User: The target is an oxidoreductase from Chromobacteriaceae, possibly a single domain of it: MAMRKALCWLIGLCLSVPALAGGDPVVLTVSGKIGRFTDAKRGVYQFRDSDLGKLKQVSFTTSTSWTPSVRFSGPLVRDILAKVEAKGTMVRVLAINYYRYDISVDELGKQSVVLARRIDNKPFDVAHYGPLWLMYPLQTMPDADKGPPLDAKLVWQVEAMEVM

The starting binder is a nanobody of 121 residues: QVQLVESGGGLVQAGGSLRLSCTASGYTISSSRLAWYRQAPGKERELVAAIGTGGLTKYADSVKGRFTISRDNTKNTVSLQMDSLKPEDTAVYYCNAFRVVSGSGTQEMFWGQGTQVTVSS

Predicted starting complex, target first:
């Protein structure tokens, strides 16, 4: 009983400790032809993982060339682009290893492309293609539209987007 | 079969230096983007340094000015020179390679098994 009271007395300490349990780093930086900024001097909008989590989350289950069937979830890229007031027609998706792919805003919207931040409801790290993976809803796409050209668009380890 | 093999890890006192090397076999790194990552106990794996196919480099803020990534395409190696080492640099260091397969456009990523670096105070 006394130790439970001491633990309750230390509630403030417990609330201060959870900041170590994963942090809330910036995971996506958006730049280019955008109308809203978190850092106007640098011309960027920075999303923390928690910021991406505040957008509507879209989920689907599919296999990829790199995974068995798993559930991907994250915001639609079109909702990210709306949040930053994107004014361009093309998005350069940039990985931490300098890999990049340019995809039109029209395609990103019409194909309901997701920036996945969870696999099977869990975050995933750089060793497992994370923390962000650009993903198309492959399970709804005809086989003729899938293959190496589409795989090149499934940019993993995404860190930035440039609106052009 | 592609293999990345790291070497050069070990125990060093704070302020000391180590040079890590990673040799690829089963493929040629000239078209690859190369990187070093590290993972300390209880932490997530994090980027330390990256070098592009054209030689452009990128460093984590915590190592900038102390670490230097380089590549030698003729020896099929990527290296990390680590100077002014600190106890917080203690981790398993992993070599990473990424390429886009010519013709198909398919992305491929490879990891080494890691080498331990321990920096004592």
């Amino acid at each position: 009983m006394a130790m439970r009271k001491a633990l309750c007395w230390l509630i403030g300490l417990c609330l201060s400790v959870p900041a170590l349990a994963g942090g809330d780093p910036v995971v996506l930086t958006v730049s280019g032809k955008i109308g809203r900024f978190t850092d106007a001097k640098r011309g960027v909008y920075q999303f923390r993982d928690s910021d991406l989590g505040k957008l509507k989350q879209v989920s689907f289950t599919t296999s990829t060339s790199w995974t068995p069937s798993v559930r991907f979830s994250g915001p639609l890229v079109r909702d990210i682009l709306a949040k930053v007031e994107a004014k361009g027609t093309m998005v350069r998706v940039l990985a931490i290893n300098y890999y990049r792919y340019d995809i039109s805003v029209d395609e990103l919207g019409k194909q309901s492309v997701v920036l996945a931040r969870r696999i099977d409801n869990k975050p995933f790290d750089v060793a497992h293609y994370g923390p962000l993976w650009l993903m198309y809803p492959l399970q709804t796409m005809p086989d003729a539209d899938k293959g190496p050209p589409l795989d090149a668009k499934l940019v993993w380890q995404v860190e930035a987007m440039e609106v052009m | 079969q592609v293999q990345l093999v790291e070497s050069g890890g070990g125990l060093v006192q704070a302020g000391g230096s180590l040079r890590l090397s990673c040799t690829a076999s089963g493929y040629t790194i000239s078209s690859s983007r190369l990187a070093w990552y590290r993972q300390a106990p209880g932490k997530e794996r994090e980027l330390v340094a990256a070098i592009g196919t054209g030689g452009l480099t990128k460093y984590a803020d915590s190592v900038k000015g102390r670490f230097t990534i380089s590549r030698d395409n003729t020896k099929n190696t990527v290296s990390l020179q680590m100077d002014s080492l600190k106890p917080e640099d203690t981790a398993v260091y992993y070599c990473n390679a990424f390429r886009v397969v010519s013709g198909s456009g398919t992305q491929e990523m490879f990891w080494g098994q890691g080498t331990q670096v321990t920096v004592s105070s």

Where do they meet?

Advisor: With each chain numbered sequentially, not by an antibody scheme, binder CDR1 and CDR2 face the target's Asn97, Tyr98 and Tyr99, and binder Lys58 forms a salt bridge with target Glu159. CDR3 lies along an aromatic surface that includes target Trp66, Tyr99, Tyr129 and Trp156, and reaches a helix at Pro148. The framework covers target Ile96, Val126 and Ala127. All structures and outcomes here are computed, so any verdict on binding is a prediction from a modeled interface.

User: How does p.Arg33Tyr fare?

Advisor: Arg33, in CDR1, rests against target Asn97, Tyr98 and Tyr99. The mutation is computed to be unfavorable, and the starting design remains the current lead. No reliable pose emerges, but a rigid ring may fit poorly where arginine can bend.

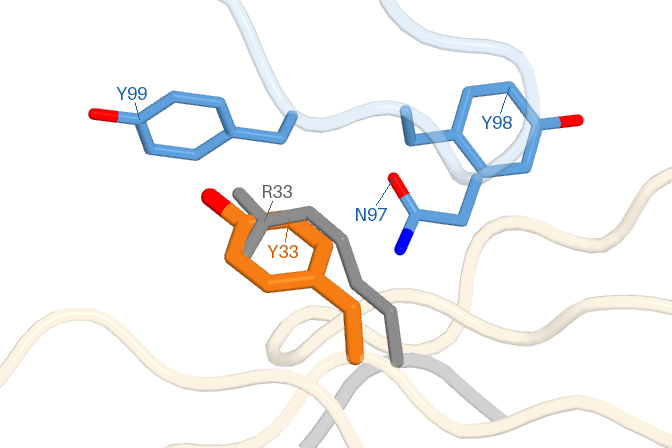
Binder p.Arg33Tyr beside target Asn97, Tyr98 and Tyr99, with the old side chain gray, the new one orange and target residues blue. Each close-up shows one of several predicted models, with close polar atoms joined by dashes; a bond that most other predictions lack is treated as absent in the text.

User: What about p.Val101Tyr?

Advisor: Val101, in CDR3, has no consistent contact with the target. This design comes out behind in the prediction and is set aside. Its placement is uncertain, so contacts offer no explanation.

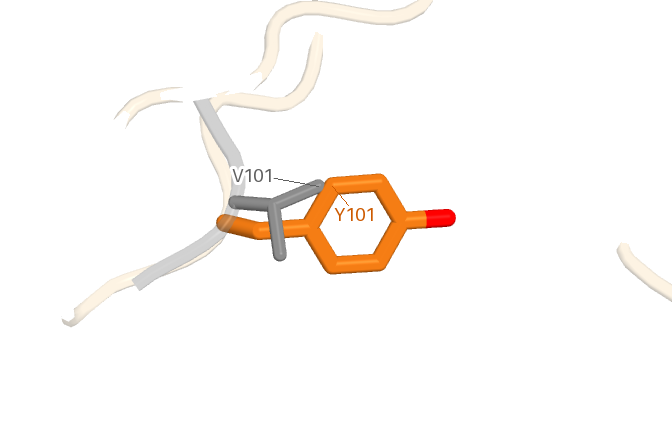
Binder p.Val101Tyr laid onto the earlier pose, with no target residue near enough to draw.

User: And p.Gly105Ser?

Advisor: Gly105, in CDR3, only grazes target Pro148 and Ala152. Serine is predicted to be deleterious, so glycine stays. The complex cannot be modeled with confidence; possibly the loop needs a backbone shape that glycine adopts more easily.

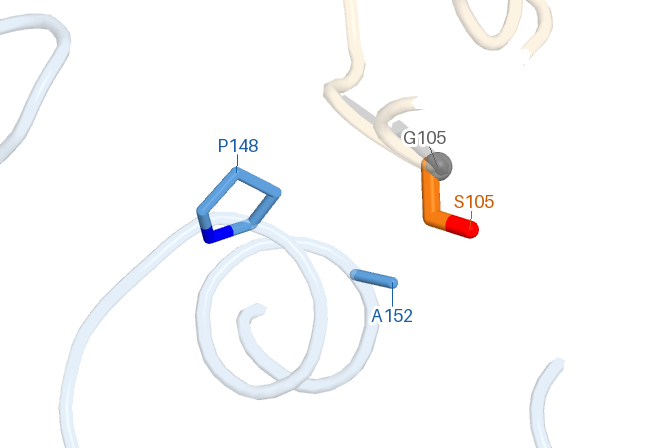
Binder p.Gly105Ser near target Pro148 and Ala152.

User: What does p.Ser104Ala do?

Advisor: Ser104, in the same loop, sits against target Pro148. Alanine comes out behind in the prediction and is not kept. The lost hydroxyl might help organize the loop, though without a dependable pose that is a guess.

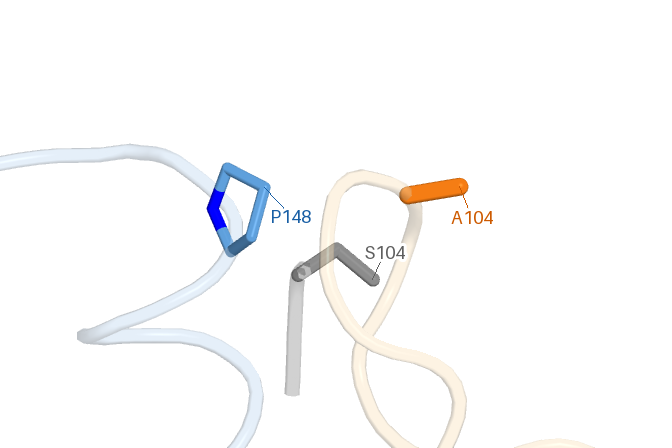
Binder p.Ser104Ala laid onto the earlier pose, beside target Pro148.

User: How about p.Arg33Ile?

Advisor: This replaces the arginine that spans target Asn97, Tyr98 and Tyr99. It is computed to be favorable, and the design becomes the current lead. Ile33 keeps Asn97 and Tyr99 but gives up Tyr98, while binder Phe98 loses touch with target Asn97. The gain may therefore reflect fit: a compact hydrophobic side chain can lie against the tyrosine without the cost of partly burying a charge.

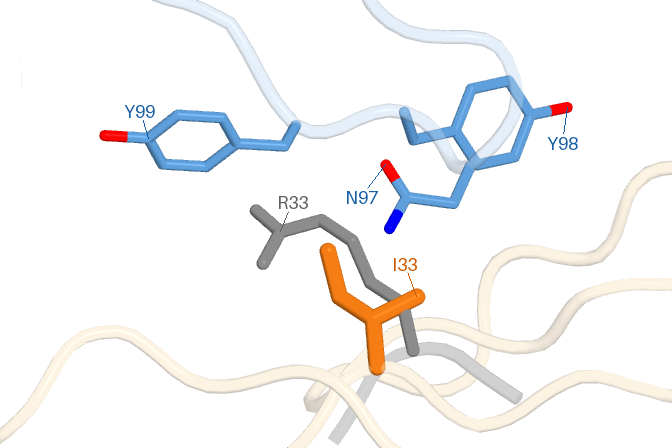
Binder p.Arg33Ile with target Asn97, Tyr98 and Tyr99.

User: What happens with p.Val101Tyr on this background?

Advisor: Binder Val101 still lacks a steady partner. Here the mutation is predicted to be beneficial, and it joins Ile33 in the current lead. Tyr101 reaches target Pro148, Pro149 and Ala152, and aromatic rings often stack well on proline, which may explain the gain.

The effects spread. Binder Gln107 trades packing for a hydrogen bond at target Tyr99 and meets Ala152, and binder Trp111 hydrogen-bonds to the backbone of target Ala127. Binder Thr57 loses its backbone hydrogen bond to target Tyr98, and binder Ser104 leaves target Pro148. Only position 33 differs from the earlier attempt, so the predicted value of this tyrosine depends on another loop.

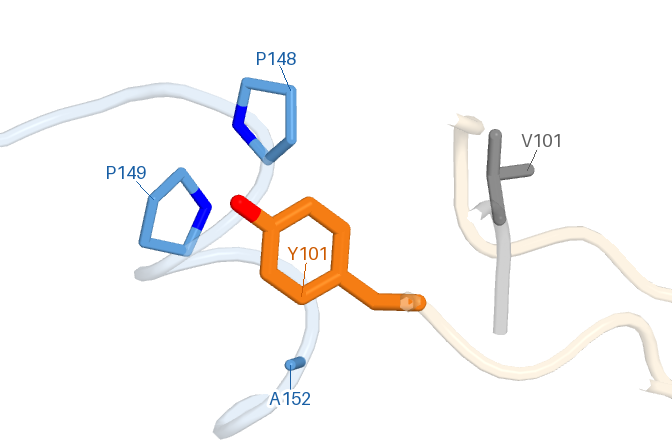
Binder p.Val101Tyr with target Pro148, Pro149 and Ala152.

User: What is the result of p.Ala50Ser?

Advisor: Ala50, in CDR2, tucks against target Asn97. The design comes out far behind in the prediction, so alanine stays. Serine only brushes Asn97, although binder Thr106 and Gln107 gain contacts with target Asp151 and Trp156, respectively. A plausible cost is a hydroxyl that sheds water without finding a hydrogen-bond partner.

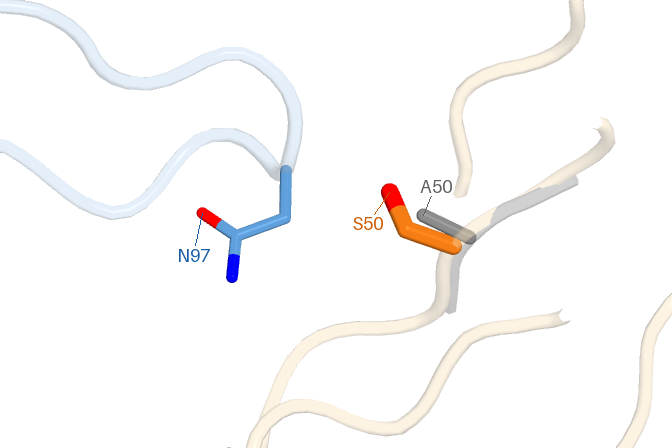
Binder p.Ala50Ser next to target Asn97.

User: And p.Tyr101Met?

Advisor: Binder Tyr101 covers Pro148, Pro149 and Ala152 on the target's helical patch. Methionine is computed to be strongly unfavorable and is dropped. It finds no lasting contact, and the binder shifts, with its Gln107 settling against target Tyr99. Hydrophobicity alone seems insufficient, perhaps because a flexible chain lacks the ring's flat face.

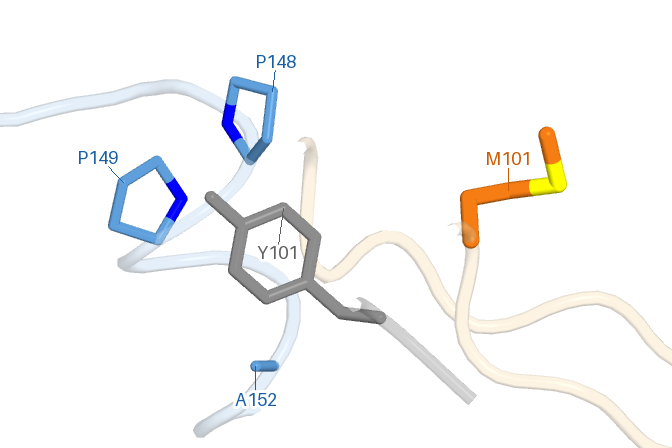
Binder p.Tyr101Met with target Pro148, Pro149 and Ala152.

User: What does the charge reversal p.Glu108Lys do?

Advisor: Glu108, in CDR3, lightly touches target Trp66 and Trp156. The swap is predicted to be neutral, and the current lead is unchanged. Lysine skims the same tryptophans, while binder Val100 loses contact with target Tyr99. The sign of the charge appears to matter little here.

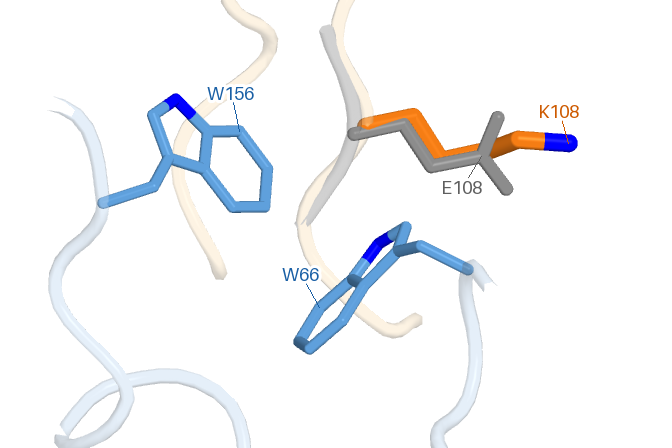
Binder p.Glu108Lys near target Trp66 and Trp156.

User: How does p.Met109Tyr compare?

Advisor: Met109, in CDR3, nestles against target Tyr129 and Trp156. Tyrosine is predicted to be strongly deleterious, so methionine is retained. The ring keeps both partners and adds a hydrogen bond to target Gln157, but binder Trp111 loses target Val126. Its stiffer bulk may disturb the neighboring framework packing by more than the new bond repays.

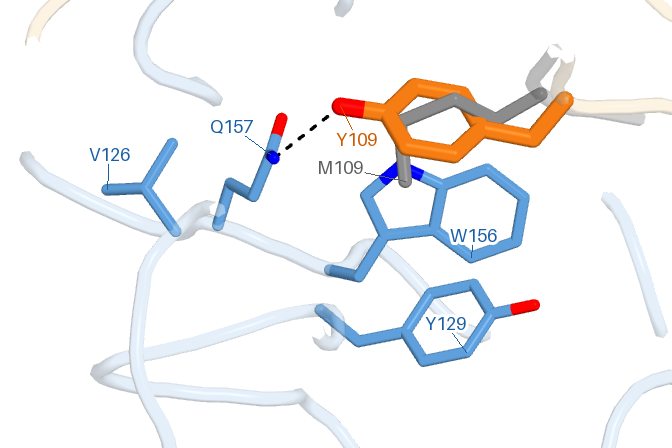
Binder p.Met109Tyr among target Val126, Tyr129, Trp156 and Gln157.

User: What about p.Glu108Asp?

Advisor: This shortens the glutamate at the fringe of target Trp66 and Trp156. The design comes out ahead in the prediction, so the current lead now carries Ile33, Tyr101 and Asp108. Aspartate makes the same faint contacts, which leaves the gain unexplained. A shorter side chain may simply suit the loop's conformation.

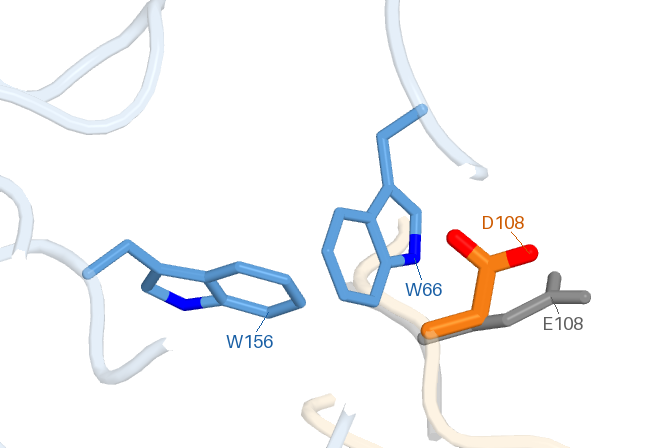
Binder p.Glu108Asp near target Trp66 and Trp156.

User: And p.Asp108Tyr?

Advisor: Binder Asp108 makes only marginal contact with those two target tryptophans. Replacing it is computed to be highly unfavorable, and aspartate stays. Tyr108 presses on target Trp66. Binder Thr106 gains contact with target Pro148 and a hydrogen bond to Asp151, while binder Gln107 bonds to the backbone of Asp151 but leaves target Ala152. The ring may push CDR3 into a less suitable arrangement despite the added contacts.

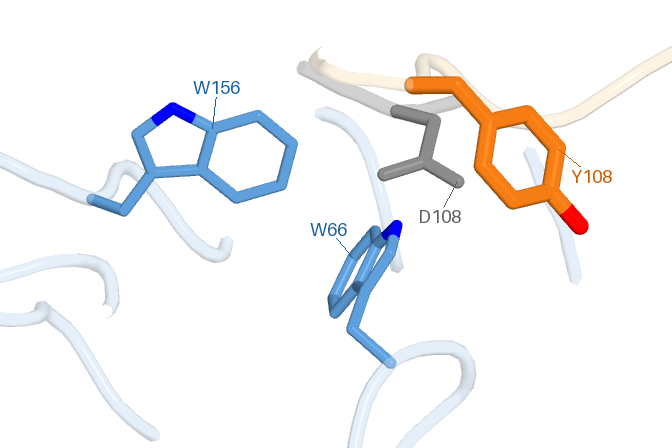
Binder p.Asp108Tyr near target Trp66 and Trp156.

User: What follows from p.Ile33Gly?

Advisor: Binder Ile33 leans on target Asn97 and Tyr99. Glycine comes out far behind in the prediction and is not adopted. It makes a backbone hydrogen bond to Asn97, and the pose moves. Binder Arg45, Leu47 and Thr57 gain interactions with target Val126, Ile96 and Tyr98, respectively, while binder Tyr37, Val100 and Tyr101 lose theirs with target Ile96, Tyr99 and Pro148. Isoleucine's bulk probably helps set how the whole nanobody sits.

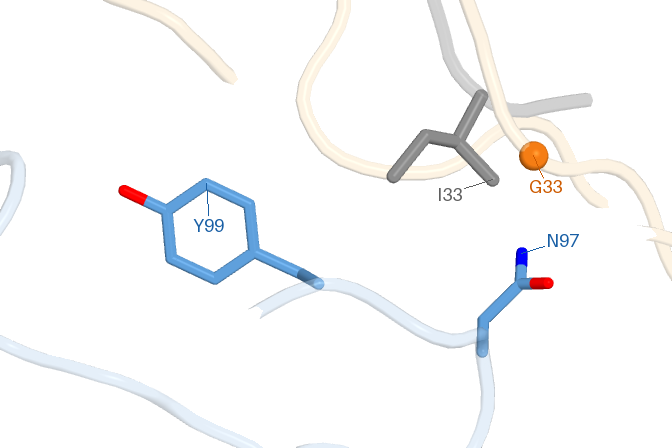
Binder p.Ile33Gly beside target Asn97 and Tyr99.

User: How does p.Leu56Arg fare?

Advisor: Leu56, in CDR2, lies on target Tyr98. The design comes out about level in the prediction, and the current lead keeps leucine. Arginine preserves the contact but brings its positive charge near target Arg100. Its hydrocarbon stem presumably stands in for leucine, with any repulsion small or offset.

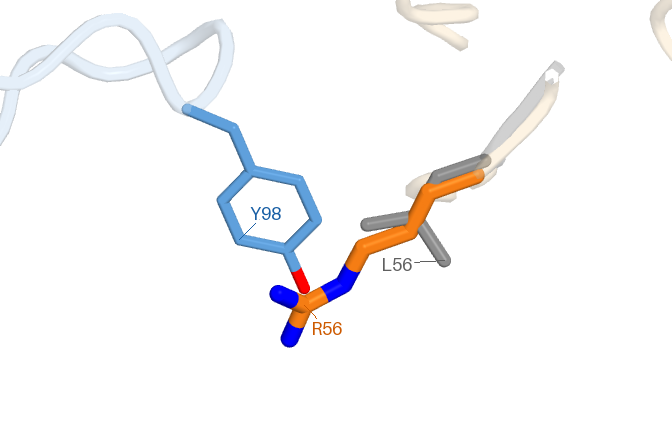
Binder p.Leu56Arg next to target Tyr98.

User: What about p.Thr106Lys?

Advisor: Thr106, in CDR3, just reaches target Pro148. Lysine is predicted to be markedly deleterious and is discarded. It settles against Pro148, while binder Tyr101 loses that proline, Pro149 and Ala152. Binder Gln107 gains packing with target Trp66 and a hydrogen bond to the backbone of Asp151. Lysine seems to displace a more useful partner from the helical patch.

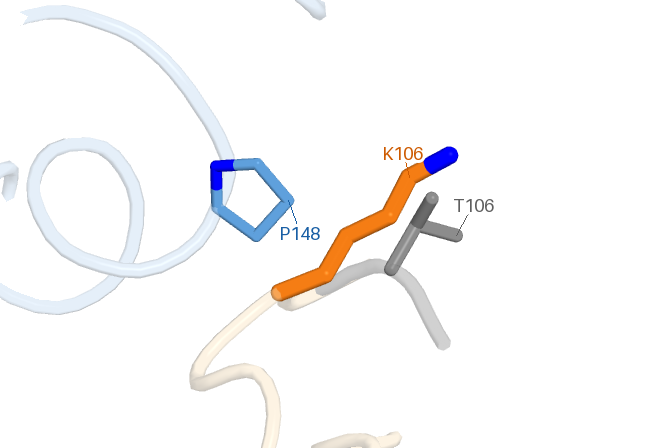
Binder p.Thr106Lys beside target Pro148.

User: And p.Phe98Leu?

Advisor: The binder's Phe98, in CDR3, meets the rings of target Tyr99 and Trp156. This mutation is computed to be very unfavorable, so phenylalanine remains. There is no trustworthy pose to inspect, but leucine is smaller and not flat, and may be unable to bridge the two rings.

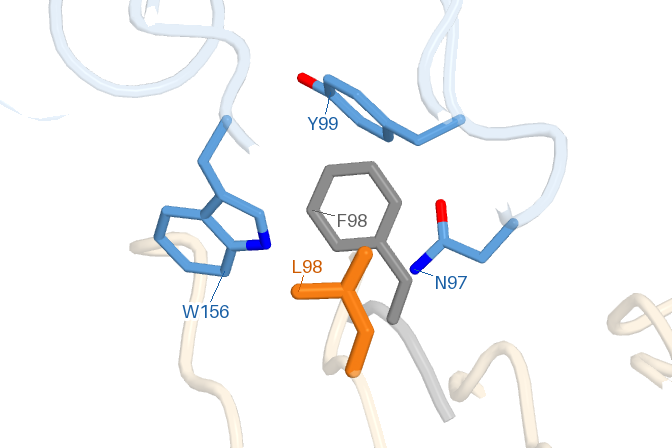
Binder p.Phe98Leu with target Asn97, Tyr99 and Trp156.

User: What does p.Ile33Phe do?

Advisor: It puts a ring where isoleucine contacts target Asn97 and Tyr99. In the prediction, the design comes out far behind the current lead, which stands. Its binding geometry is unresolved. As with tyrosine at this position, shape may be the obstacle, since phenylalanine is amply hydrophobic.

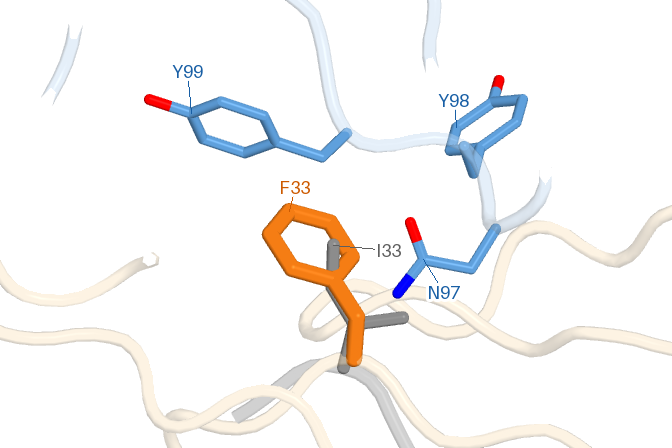
Binder p.Ile33Phe with target Asn97, Tyr98 and Tyr99.

User: How about p.Ile33His?

Advisor: The isoleucine again starts against target Asn97 and Tyr99. Histidine is predicted to be strongly deleterious and is not carried forward. It holds only Tyr99. Binder Arg45, Thr57 and Phe98 regain interactions with target Val126, Tyr98 and Asn97, respectively, but binder Tyr101 comes off the helical patch entirely. This again suggests that position 33 influences whether CDR3 can engage that patch.

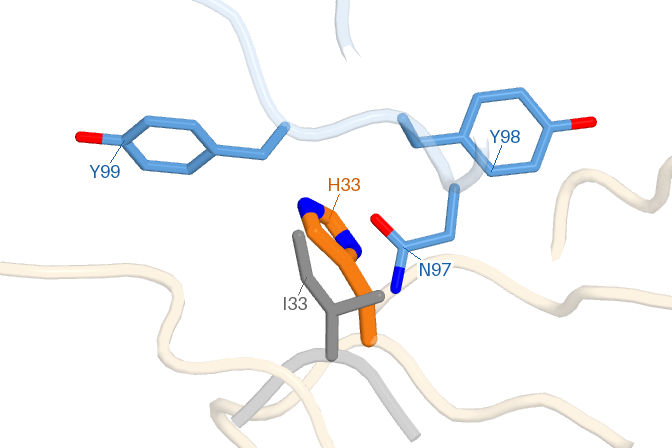
Binder p.Ile33His with target Asn97, Tyr98 and Tyr99.

User: Which design is best overall?

Advisor: The one combining p.Arg33Ile, p.Val101Tyr and p.Glu108Asp comes out far ahead of the start in the prediction, and its interface is modeled with confidence.

Its sequence is: QVQLVESGGGLVQAGGSLRLSCTASGYTISSSILAWYRQAPGKERELVAAIGTGGLTKYADSVKGRFTISRDNTKNTVSLQMDSLKPEDTAVYYCNAFRVYSGSGTQDMFWGQGTQVTVSS

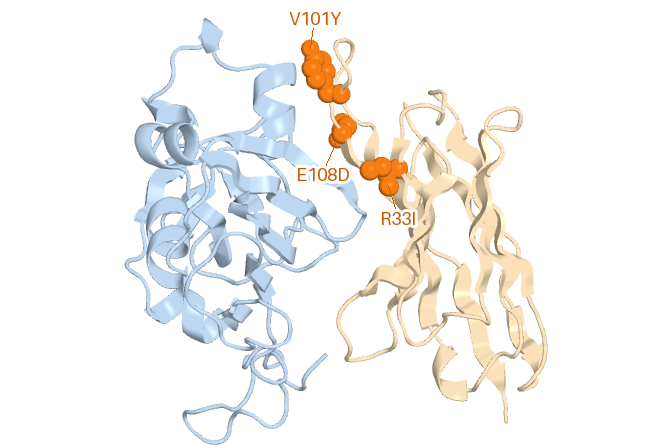
The whole final complex, with the target pale blue, the binder pale orange and side chains that differ from the start as orange spheres.

User: What does this target want from a binder?

Advisor: The predictions favor well-fitted, largely nonpolar packing. On the binder, that means compact, branched Ile33 against target Asn97 and Tyr99, small Ala50 against Asn97, aromatic Phe98 across Tyr99 and Trp156, and flexible Met109 against Tyr129 and Trp156. With Ile33 present, they also favor a tyrosine ring at 101 over target Pro148, Pro149 and Ala152. Short aspartate is preferred at binder position 108, while 56 accepts leucine or arginine.

The modeled interface also includes the salt bridge of binder Lys58, the hydrogen bonds of Gln107, and packing by Tyr37, Arg45, Val100 and Trp111, though no mutation tests these.

The predictions argue against glycine or the rings tried at binder position 33, serine at 50, leucine at 98, methionine at 101, lysine at 106 and tyrosine at 108 or 109. They also favor keeping Ser104 and Gly105, each tested only in the starting design. An added contact is not enough by itself, especially when it comes at the expense of packing elsewhere.